# Reshaping an antibody interface with a hemerythrin-like protein

The target was a hemerythrin-like domain-containing protein from Rhodocyclales: MDDQHAHLFAQLEALKELCIAQNALPQSEAEALYQTLVEHCDSEAALATAAGVDFTAHNKKHQAMLTGIRKMINEVLHERLDVFSLIRYVDYWFERHILDEDKHLAKALGDS

The starting antibody Fv, its heavy (HC) and light (LC) chains each numbered sequentially, was: VH: EVQLVESGAEVKKPGSSVKVSCKASGDTFSRDAISWVRQAPGQGLEWMGGIYPNFRRANYAQKFQGRVTITADESTSTAYMELSSLRSEDTAVYYCARQGSPEPFDPGFIFSMYVWGQGTTVTVSS VL: QSALTQPASVSGSLGQSVTISCTGSSSDIDSFSYVSWYQQHPGKAPNLMIYDTNRASGVSNRFSGSKSGNTASLTISGLQAEDEADYYCSSRASKSGWVFGGGTKLTVL

Here is the predicted structure of the unmutated complex.
Amino acid sequence: MDDQHAHLFAQLEALKELCIAQNALPQSEAEALYQTLVEHCDSEAALATAAGVDFTAHNKKHQAMLTGIRKMINEVLHERLDVFSLIRYVDYWFERHILDEDKHLAKALGDS
Amino acid sequence: EVQLVESGAEVKKPGSSVKVSCKASGDTFSRDAISWVRQAPGQGLEWMGGIYPNFRRANYAQKFQGRVTITADESTSTAYMELSSLRSEDTAVYYCARQGSPEPFDPGFIFSMYVWGQGTTVTVSS
Amino acid sequence: QSALTQPASVSGSLGQSVTISCTGSSSDIDSFSYVSWYQQHPGKAPNLMIYDTNRASGVSNRFSGSKSGNTASLTISGLQAEDEADYYCSSRASKSGWVFGGGTKLTVL
């Protein structure tokens, strides 16, 4: 969990630097980040299932996040949205949701 | 609670410039998106530009490109809008506005201006 | 150069319902994806009422937003005197920036 968060954070920071330097979305790096987010959400769901924890509400938030991120990537690639609006969305969501809600999951697993 | 506090009213001569400040309360200024919107007397709302303080990246409406400069100071949680080469048609109320935070089920919230300053009246007259 | 078209004015009687439309005009801009609605009383800053189809925090359930095709709508039911104001829709314009509709003056009769 903490190793996955460190990897996601490093990917996000690298993507931000590329976006700033290029004033554009590097498509391969954005796709790689999206796939890492998918894998992270799948790992959390698997951990919750193995522990018998009801993760339904959190999974709904994860699926909404992934759908929103995919849509925003598409809007940027079709030049209907600036790249910084996408990065703001991912950055805010990552810091608030992944760090806070994943901490709640880790605490619940430790209680079991 | 989030608030935006703008600087006081200004009276300016044509050809001069004006710099309006917008101080944000709360703890998320660096991740904010701050927009500047003006409204001439009896007219509608007009977006001028905005800034992402975290990225130091400003965007401008084409109408104002070359005359407007938008900056942010993260240490004081303050955004600034400077409009140069003032003309009488620049007489307006100037608002700063803060965009919404991300929401998992309501992604459109980040494309709204959910907190507004009370406005700064700029009058350009000789 | 506005990409969003609103009627200049609408009116309704106390207790009735009114609907204000906001229509996007460009096929190169999806103005419909994230349309927001603002209320503005004279001498006051705009106030967010609706973002997409959701009410902003603290907004009365008499206000609702909807969208169909390239048109967003703000419906105000149970009209009250304080609803008399100017109403603006907004959306993203092209790659960056925002566009507002021209505004609709609501008169409560």
């Amino acid at each position: 969990m903490d190793d996955q968060h460190a990897h996601l954070f490093a990917q996000l920071e690298a993507l931000k630097e590329l976006c700033i330097a290029q004033n554009a979305l590097p498509q391969s790096e954005a796709e790689a980040l999206y796939q890492t987010l998918v894998e992270h959400c799948d790992s959390e769901a698997a951990l919750a299932t193995a522990a018998g924890v009801d993760f339904t509400a959190h999974n709904k938030k994860h699926q909404a996040m992934l759908t929103g991120i995919r849509k925003m990537i598409n809007e940027v690639l079709h030049e209907r949205l600036d790249v910084f609006s996408l990065i703001r969305y991912v950055d805010y969501w990552f810091e608030r949701h992944i760090l806070d809600e994943d901490k709640h999951l880790a605490k619940a697993l430790g209680d079991s | 609670e989030v608030q935006l506090v703008e600087s006081g009213a200004e009276v300016k001569k044509p050809g001069s410039s004006v710099k309006v400040s917008c101080k944000a309360s709360g703890d998320t200024f660096s991740r904010d998106a701050i927009s500047w919107v003006r409204q001439a007397p009896g007219q509608g709302l007009e977006w001028m530009g905005g800034i992402y303080p975290n990225f130091r990246r400003a965007n401008y409406a084409q109408k104002f490109q070359g005359r407007v400069t938008i900056t942010a100071d993260e240490s004081t949680s303050t955004a600034y809008m400077e409009l140069s080469s003032l003309r009488s048609e620049d007489t307006a109320v100037y608002y700063c506005a803060r965009q919404g935070s991300p929401e998992p089920f309501d992604p459109g919230f980040i494309f709204s201006m959910y907190v507004w300053g009370q406005g700064t009246t700029v009058t350009v007259s000789s | 150069q506005s990409a969003l078209t609103q009627p200049a004015s609408v009116s309704g009687s106390l207790g009735q319902s009114v609907t204000i439309s906001c229509t996007g005009s460009s096929s190169d801009i999806d103005s419909f994806s994230y349309v927001s609605w603002y209320q503005q009383h004279p001498g006051k800053a705009p106030n967010l009422m609706i973002y997409d189809t959701n009410r902003a925090s603290g907004v009365s359930n008499r206000f609702s937003g909807s969208k169909s095709g390239n048109t967003a709508s703000l419906t105000i039911s149970g009209l009250q005197a304080e609803d008399e104001a100017d109403y603006y829709c907004s959306s993203r314009a092209s790659k960056s920036g925002w566009v507002f509709g021209g505004g609709t003056k609501l008169t409560v009769l």

All structures and binding effects here were predicted by a model, and experiments might show otherwise.

## 1. LC D28E

The swap LC D28E was computed to be neutral, leaving the starting design as the incumbent. Neither acid held a steady target contact from this CDR-L1 position, so the extra methylene apparently had nothing to reach.

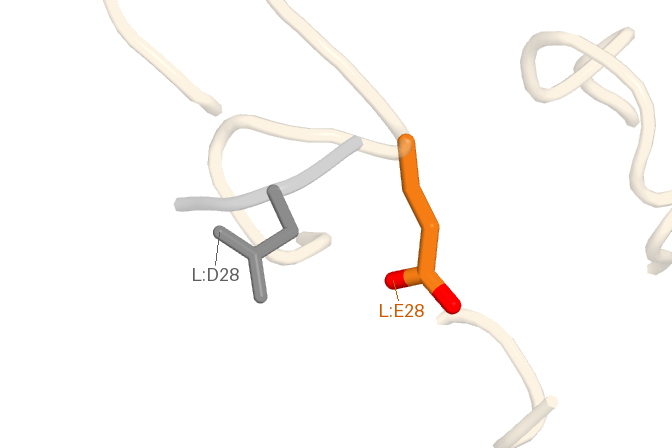
LC D28E, with the old binder laid onto the new pose, has its old side chain gray and its new one orange, with no target residue (blue in other close-ups) near enough to draw. Dashes in these pictures mark polar contacts in a single prediction; the text follows the consensus of the predictions, so the two can differ.

## 2. HC R56G, Q99G, P104H and LC W98R

Together, HC R56G, Q99G and P104H with LC W98R came out behind in the prediction. Of the original residues, only HC Pro104 had a firm contact, against target Lys61. The variant could not be placed reliably, leaving the cause open.

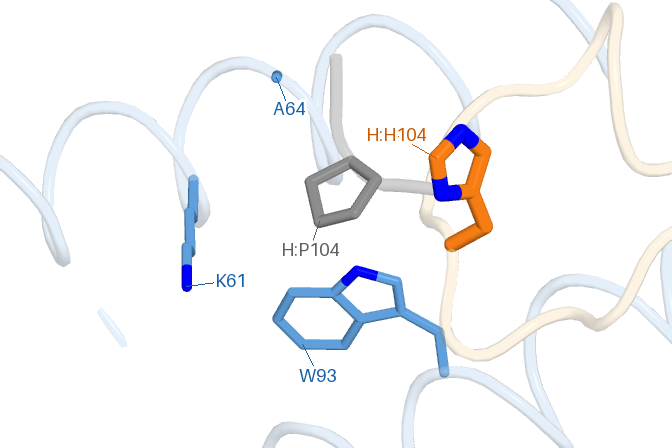
HC P104H, laid onto the earlier pose, appears with target Lys61, Ala64 and Trp93.

## 3. HC A33D

The predicted effect of HC A33D was negative. Like alanine, the CDR-H1 aspartate lay against target Arg88, and it added a salt bridge. However, hydrogen bonds from HC Tyr52 to target Ser85 and from LC Lys95 to target Asp82 disappeared, as did HC Ile110's contact with target Met72. Accommodating the carboxylate may have cost more than the ion pair returned.

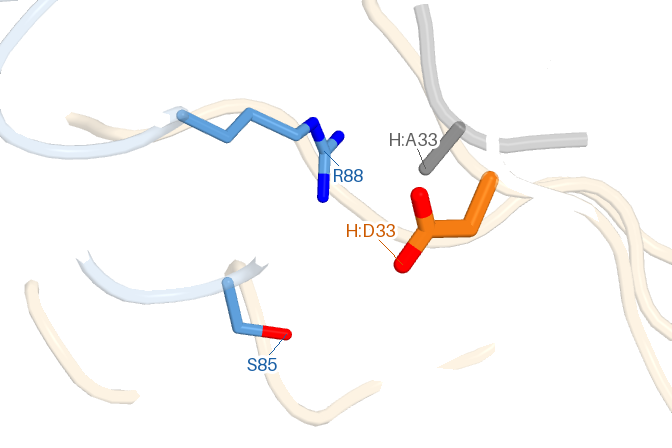
HC A33D appears beside target Ser85 and Arg88.

## 4. HC D32F, P104H, I110L and LC Y34F

With HC D32F, P104H and I110L plus LC Y34F, the modelled interface deteriorated. LC Phe34 settled against target Lys71, but HC His104 lost target Lys61, and HC Leu110 kept target Tyr89 while releasing Met72. Target Arg88, still only grazed by HC position 32, lost its contacts with HC Ala33 and the HC Gly100 backbone. No single swap could be blamed.

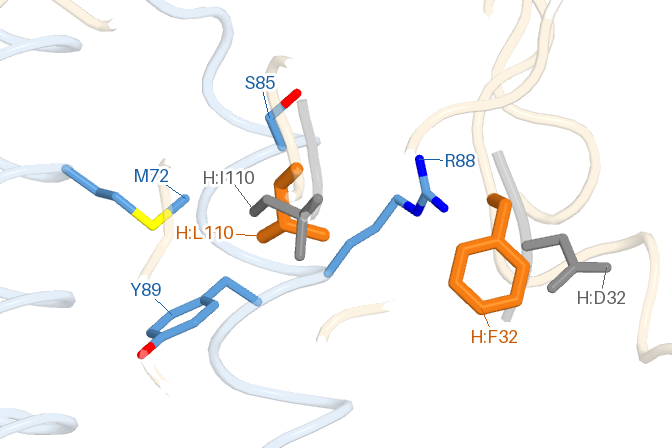
HC I110L and D32F appear with target Met72, Ser85, Arg88 and Tyr89.

## 5. HC Y52F

HC Y52F came out about level with the incumbent in the prediction and was not kept. Removing this CDR-H2 hydroxyl ended hydrogen bonds to target Asp82 and Ser85, yet the ring rested against both, along with Phe84 and Arg88. Aromatic packing seemed to matter more than those bonds.

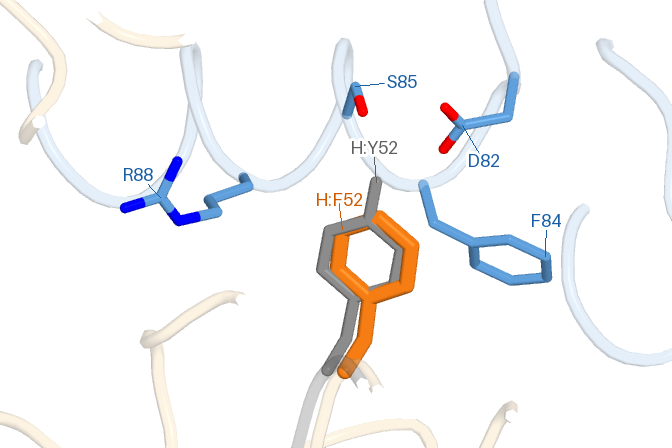
HC Y52F appears among target Asp82, Phe84, Ser85 and Arg88.

## 6. HC P102A, F105R, F111Y and LC Y34F

Combining HC P102A, F105R and F111Y with LC Y34F was computed to be strongly unfavorable. In the incumbent, HC Pro102 had met target Tyr89 and Tyr92, HC Phe105 had covered target Lys60, Lys61 and Ala64, and HC Phe111 had touched target Met72 and Leu81. Making these CDR-H3 residues smaller or more polar plausibly eroded hydrophobic packing, though no dependable pose emerged to confirm it.

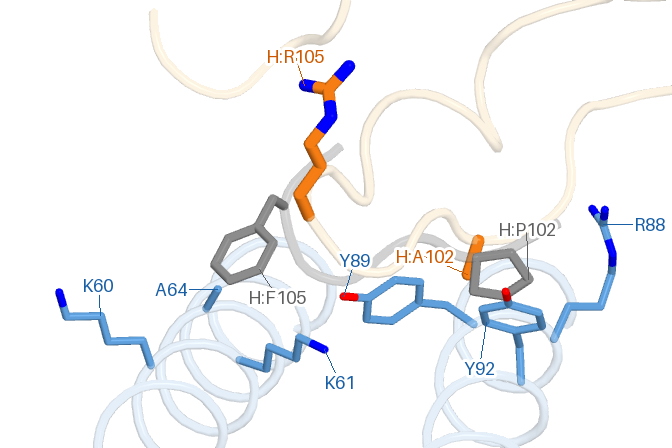
HC P102A and F105R appear with target Lys60, Lys61, Ala64, Arg88, Tyr89 and Tyr92.

## 7. HC R31V, F55A, S101Y and P102V

The set HC R31V, F55A, S101Y and P102V came out far behind in the prediction. It removed the charge that paired HC Arg31 with target Glu95, and the HC Phe55 ring that covered target Lys16, Ile20, Phe84 and Ile87. It also altered both neighbors of target Tyr92. With the new pose uncertain, these effects could not be separated.

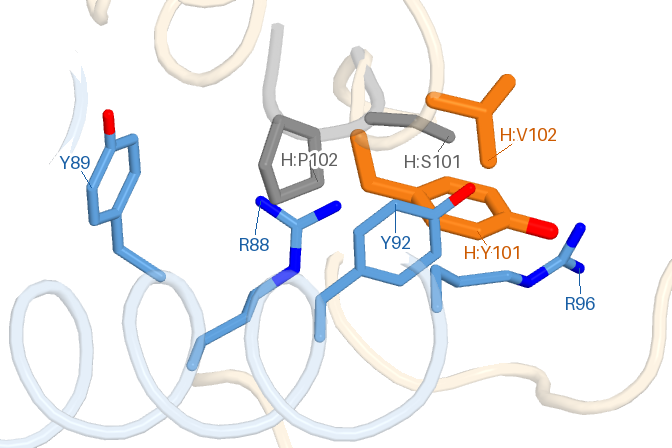
HC P102V and S101Y, laid onto the earlier pose, appear with target Arg88, Tyr89, Tyr92 and Arg96.

## 8. HC S101D

HC S101D made little predicted difference, and the incumbent stayed. Aspartate preserved serine's contact with target Tyr92 and formed a salt bridge to Arg88. That target arginine also ended up near HC Arg98, whose like charge may have offset the gain.

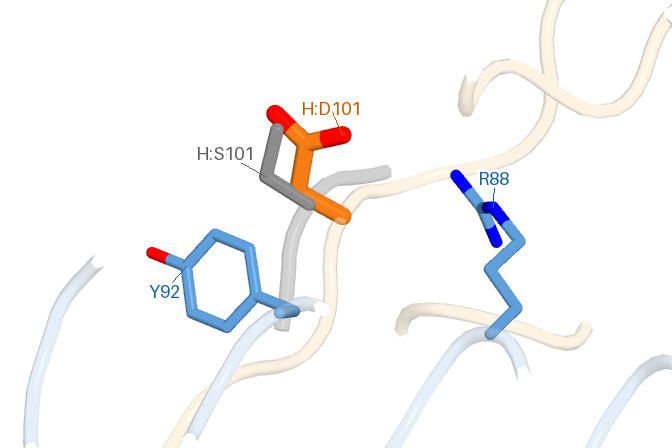
HC S101D appears beside target Arg88 and Tyr92.

## 9. HC Q99E, P102F, P104Y and LC R92W

For HC Q99E, P102F and P104Y with LC R92W, the predicted effect was negative. Large aromatics replaced two prolines that had fitted against target Tyr89, Tyr92 and Lys61, and LC position 92 lost the charge that paired with target Asp82. CDR-H3 may have changed shape, but the modelled pose was too doubtful to tell.

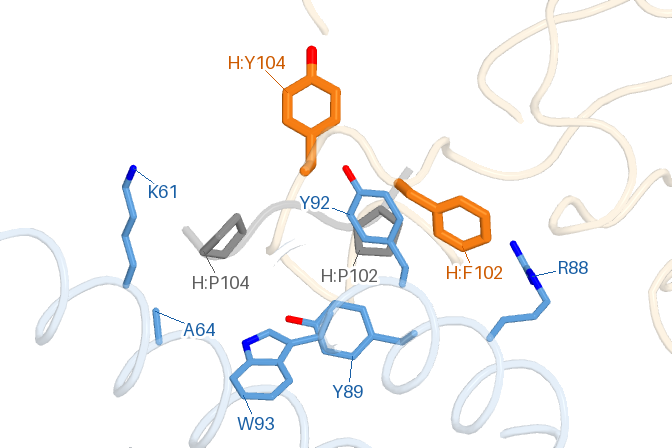
HC P102F and P104Y appear with target Lys61, Ala64, Arg88, Tyr89, Tyr92 and Trp93.

## 10. LC Y34G

With LC Y34G the modelled interface improved, and this variant became the incumbent. The CDR-L1 tyrosine had only brushed target Lys71, and glycine made no lasting contact. Elsewhere, HC Pro102 reached target Arg88 while HC Phe111 left target Met72. These contacts did not clearly explain the gain; removing the ring perhaps let neighboring loops settle.

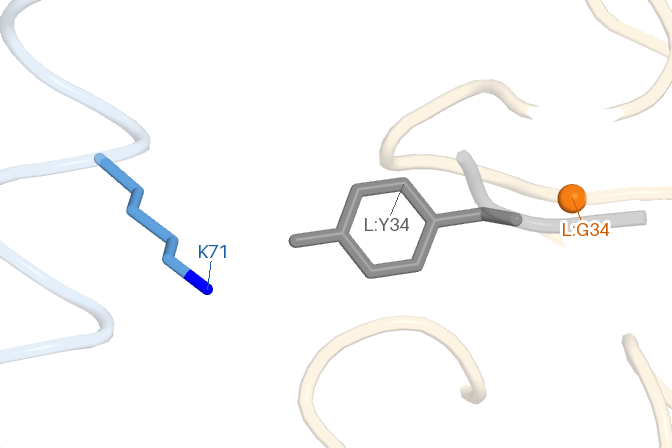
LC Y34G appears near target Lys71.

## 11. LC G34F

LC G34F was computed to be highly unfavorable. Unlike glycine, phenylalanine leaned on target Lys71, but LC Phe32 lost its hold on target Lys71 and Met72, and HC Phe55 left target Ile20. The added ring apparently disturbed more useful packing than it supplied.

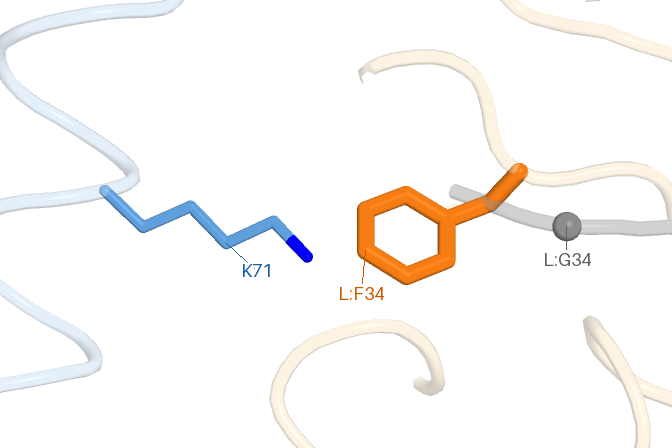
LC G34F appears beside target Lys71.

## 12. HC R31K, S101Y, I110F and LC R92L

HC R31K, S101Y and I110F with LC R92L came out ahead in the prediction, and all four joined LC Gly34 in the incumbent. Where isoleucine had reached only target Met72, HC Phe110 also spanned target Ser85, Arg88 and Tyr89. HC Tyr101 lay against target Tyr92, whereas serine had merely grazed Arg88. HC Lys31 retained the salt bridge to target Glu95, though not the backbone hydrogen bond to Arg88, and LC Leu92 gave up the bridge to target Asp82. Broader aromatic packing plausibly outweighed the polar losses, but no swap was tested alone.

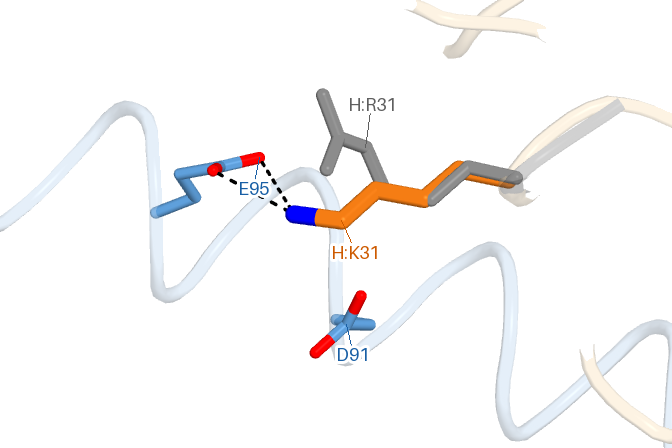
HC R31K appears with target Asp91 and Glu95.

## 13. HC D32Y, R57K, P104S and F111L

Under HC D32Y, R57K, P104S and F111L, the modelled interface deteriorated sharply. HC Tyr32 gained packing against target Arg88, but HC Lys57 lacked arginine's hydrogen bond to the target Ile20 backbone. HC Ser104 lost target Lys61 and scarcely reached Trp93, while HC Leu111 kept target Leu81 without Met72. HC Tyr52 also parted from target Asp82. The losses probably accumulated.

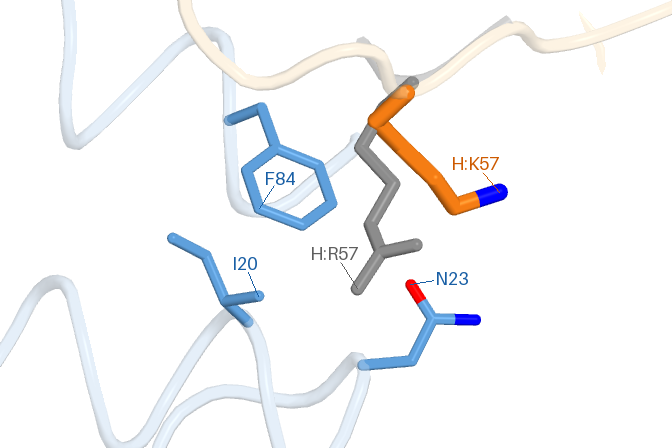
HC R57K appears with target Ile20, Asn23 and Phe84.

## 14. LC G34F

Applied to the current incumbent, LC G34F had a negative predicted effect. Neither residue steadily touched the target, yet HC Pro102 and Pro104 lost target Trp93, and HC Arg57 lost its bond to target Ile20. The ring seemed to act indirectly, by shifting other loops.

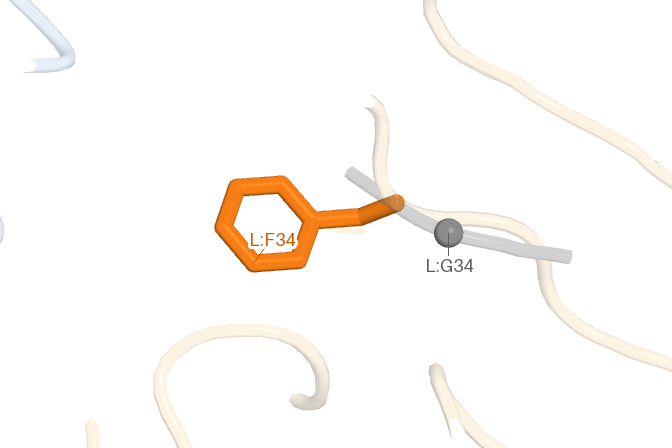
LC G34F appears with no target residue close enough to draw.

## What the predictions favored

The best design, from round 12, carried HC R31K, S101Y and I110F with LC Y34G and R92L: VH: EVQLVESGAEVKKPGSSVKVSCKASGDTFSKDAISWVRQAPGQGLEWMGGIYPNFRRANYAQKFQGRVTITADESTSTAYMELSSLRSEDTAVYYCARQGYPEPFDPGFFFSMYVWGQGTTVTVSS VL: QSALTQPASVSGSLGQSVTISCTGSSSDIDSFSGVSWYQQHPGKAPNLMIYDTNRASGVSNRFSGSKSGNTASLTISGLQAEDEADYYCSSLASKSGWVFGGGTKLTVL

It came out far ahead of the start in the prediction, with moderate confidence in its modelled interface.

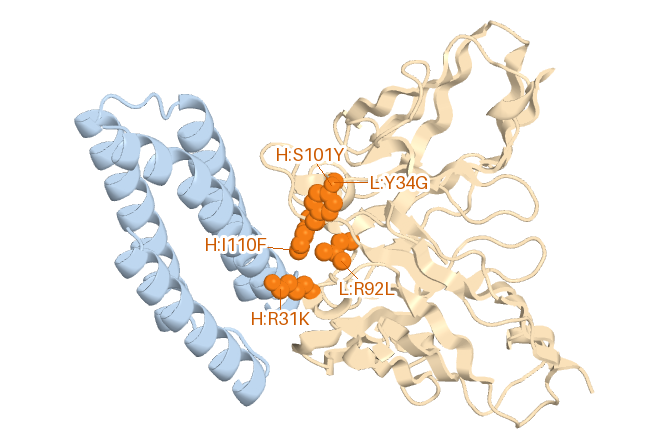
The final complex appears with the target pale blue, the binder pale orange and the side chains changed from the start as orange spheres.

The predictions favored broad aromatic and nonpolar packing along the target helix bearing Phe84, Arg88, Tyr89 and Tyr92. In CDR-H2, rings at HC 52 and 55 covered target Phe84, and the HC Tyr52 hydroxyl was dispensable. In CDR-H3, the best design had aromatics at HC 101, 105, 110 and 111 and prolines at HC 102 and 104. Polar anchors included a positive charge at HC 31 for target Glu95, HC Arg57 for the target Ile20 backbone, the HC Gly100 backbone for target Arg88, and LC Lys95 for the target loop around Glu79. Most of these preferences rested on grouped swaps or contacts alone.

Single swaps gave firmer guidance: the predictions preferred glycine over an aromatic ring at LC 34, and gave no reward for acids at HC 33 or 101 that paired with target Arg88. Combinations that shrank the contacting phenylalanines or replaced those prolines were consistently computed to be unfavorable.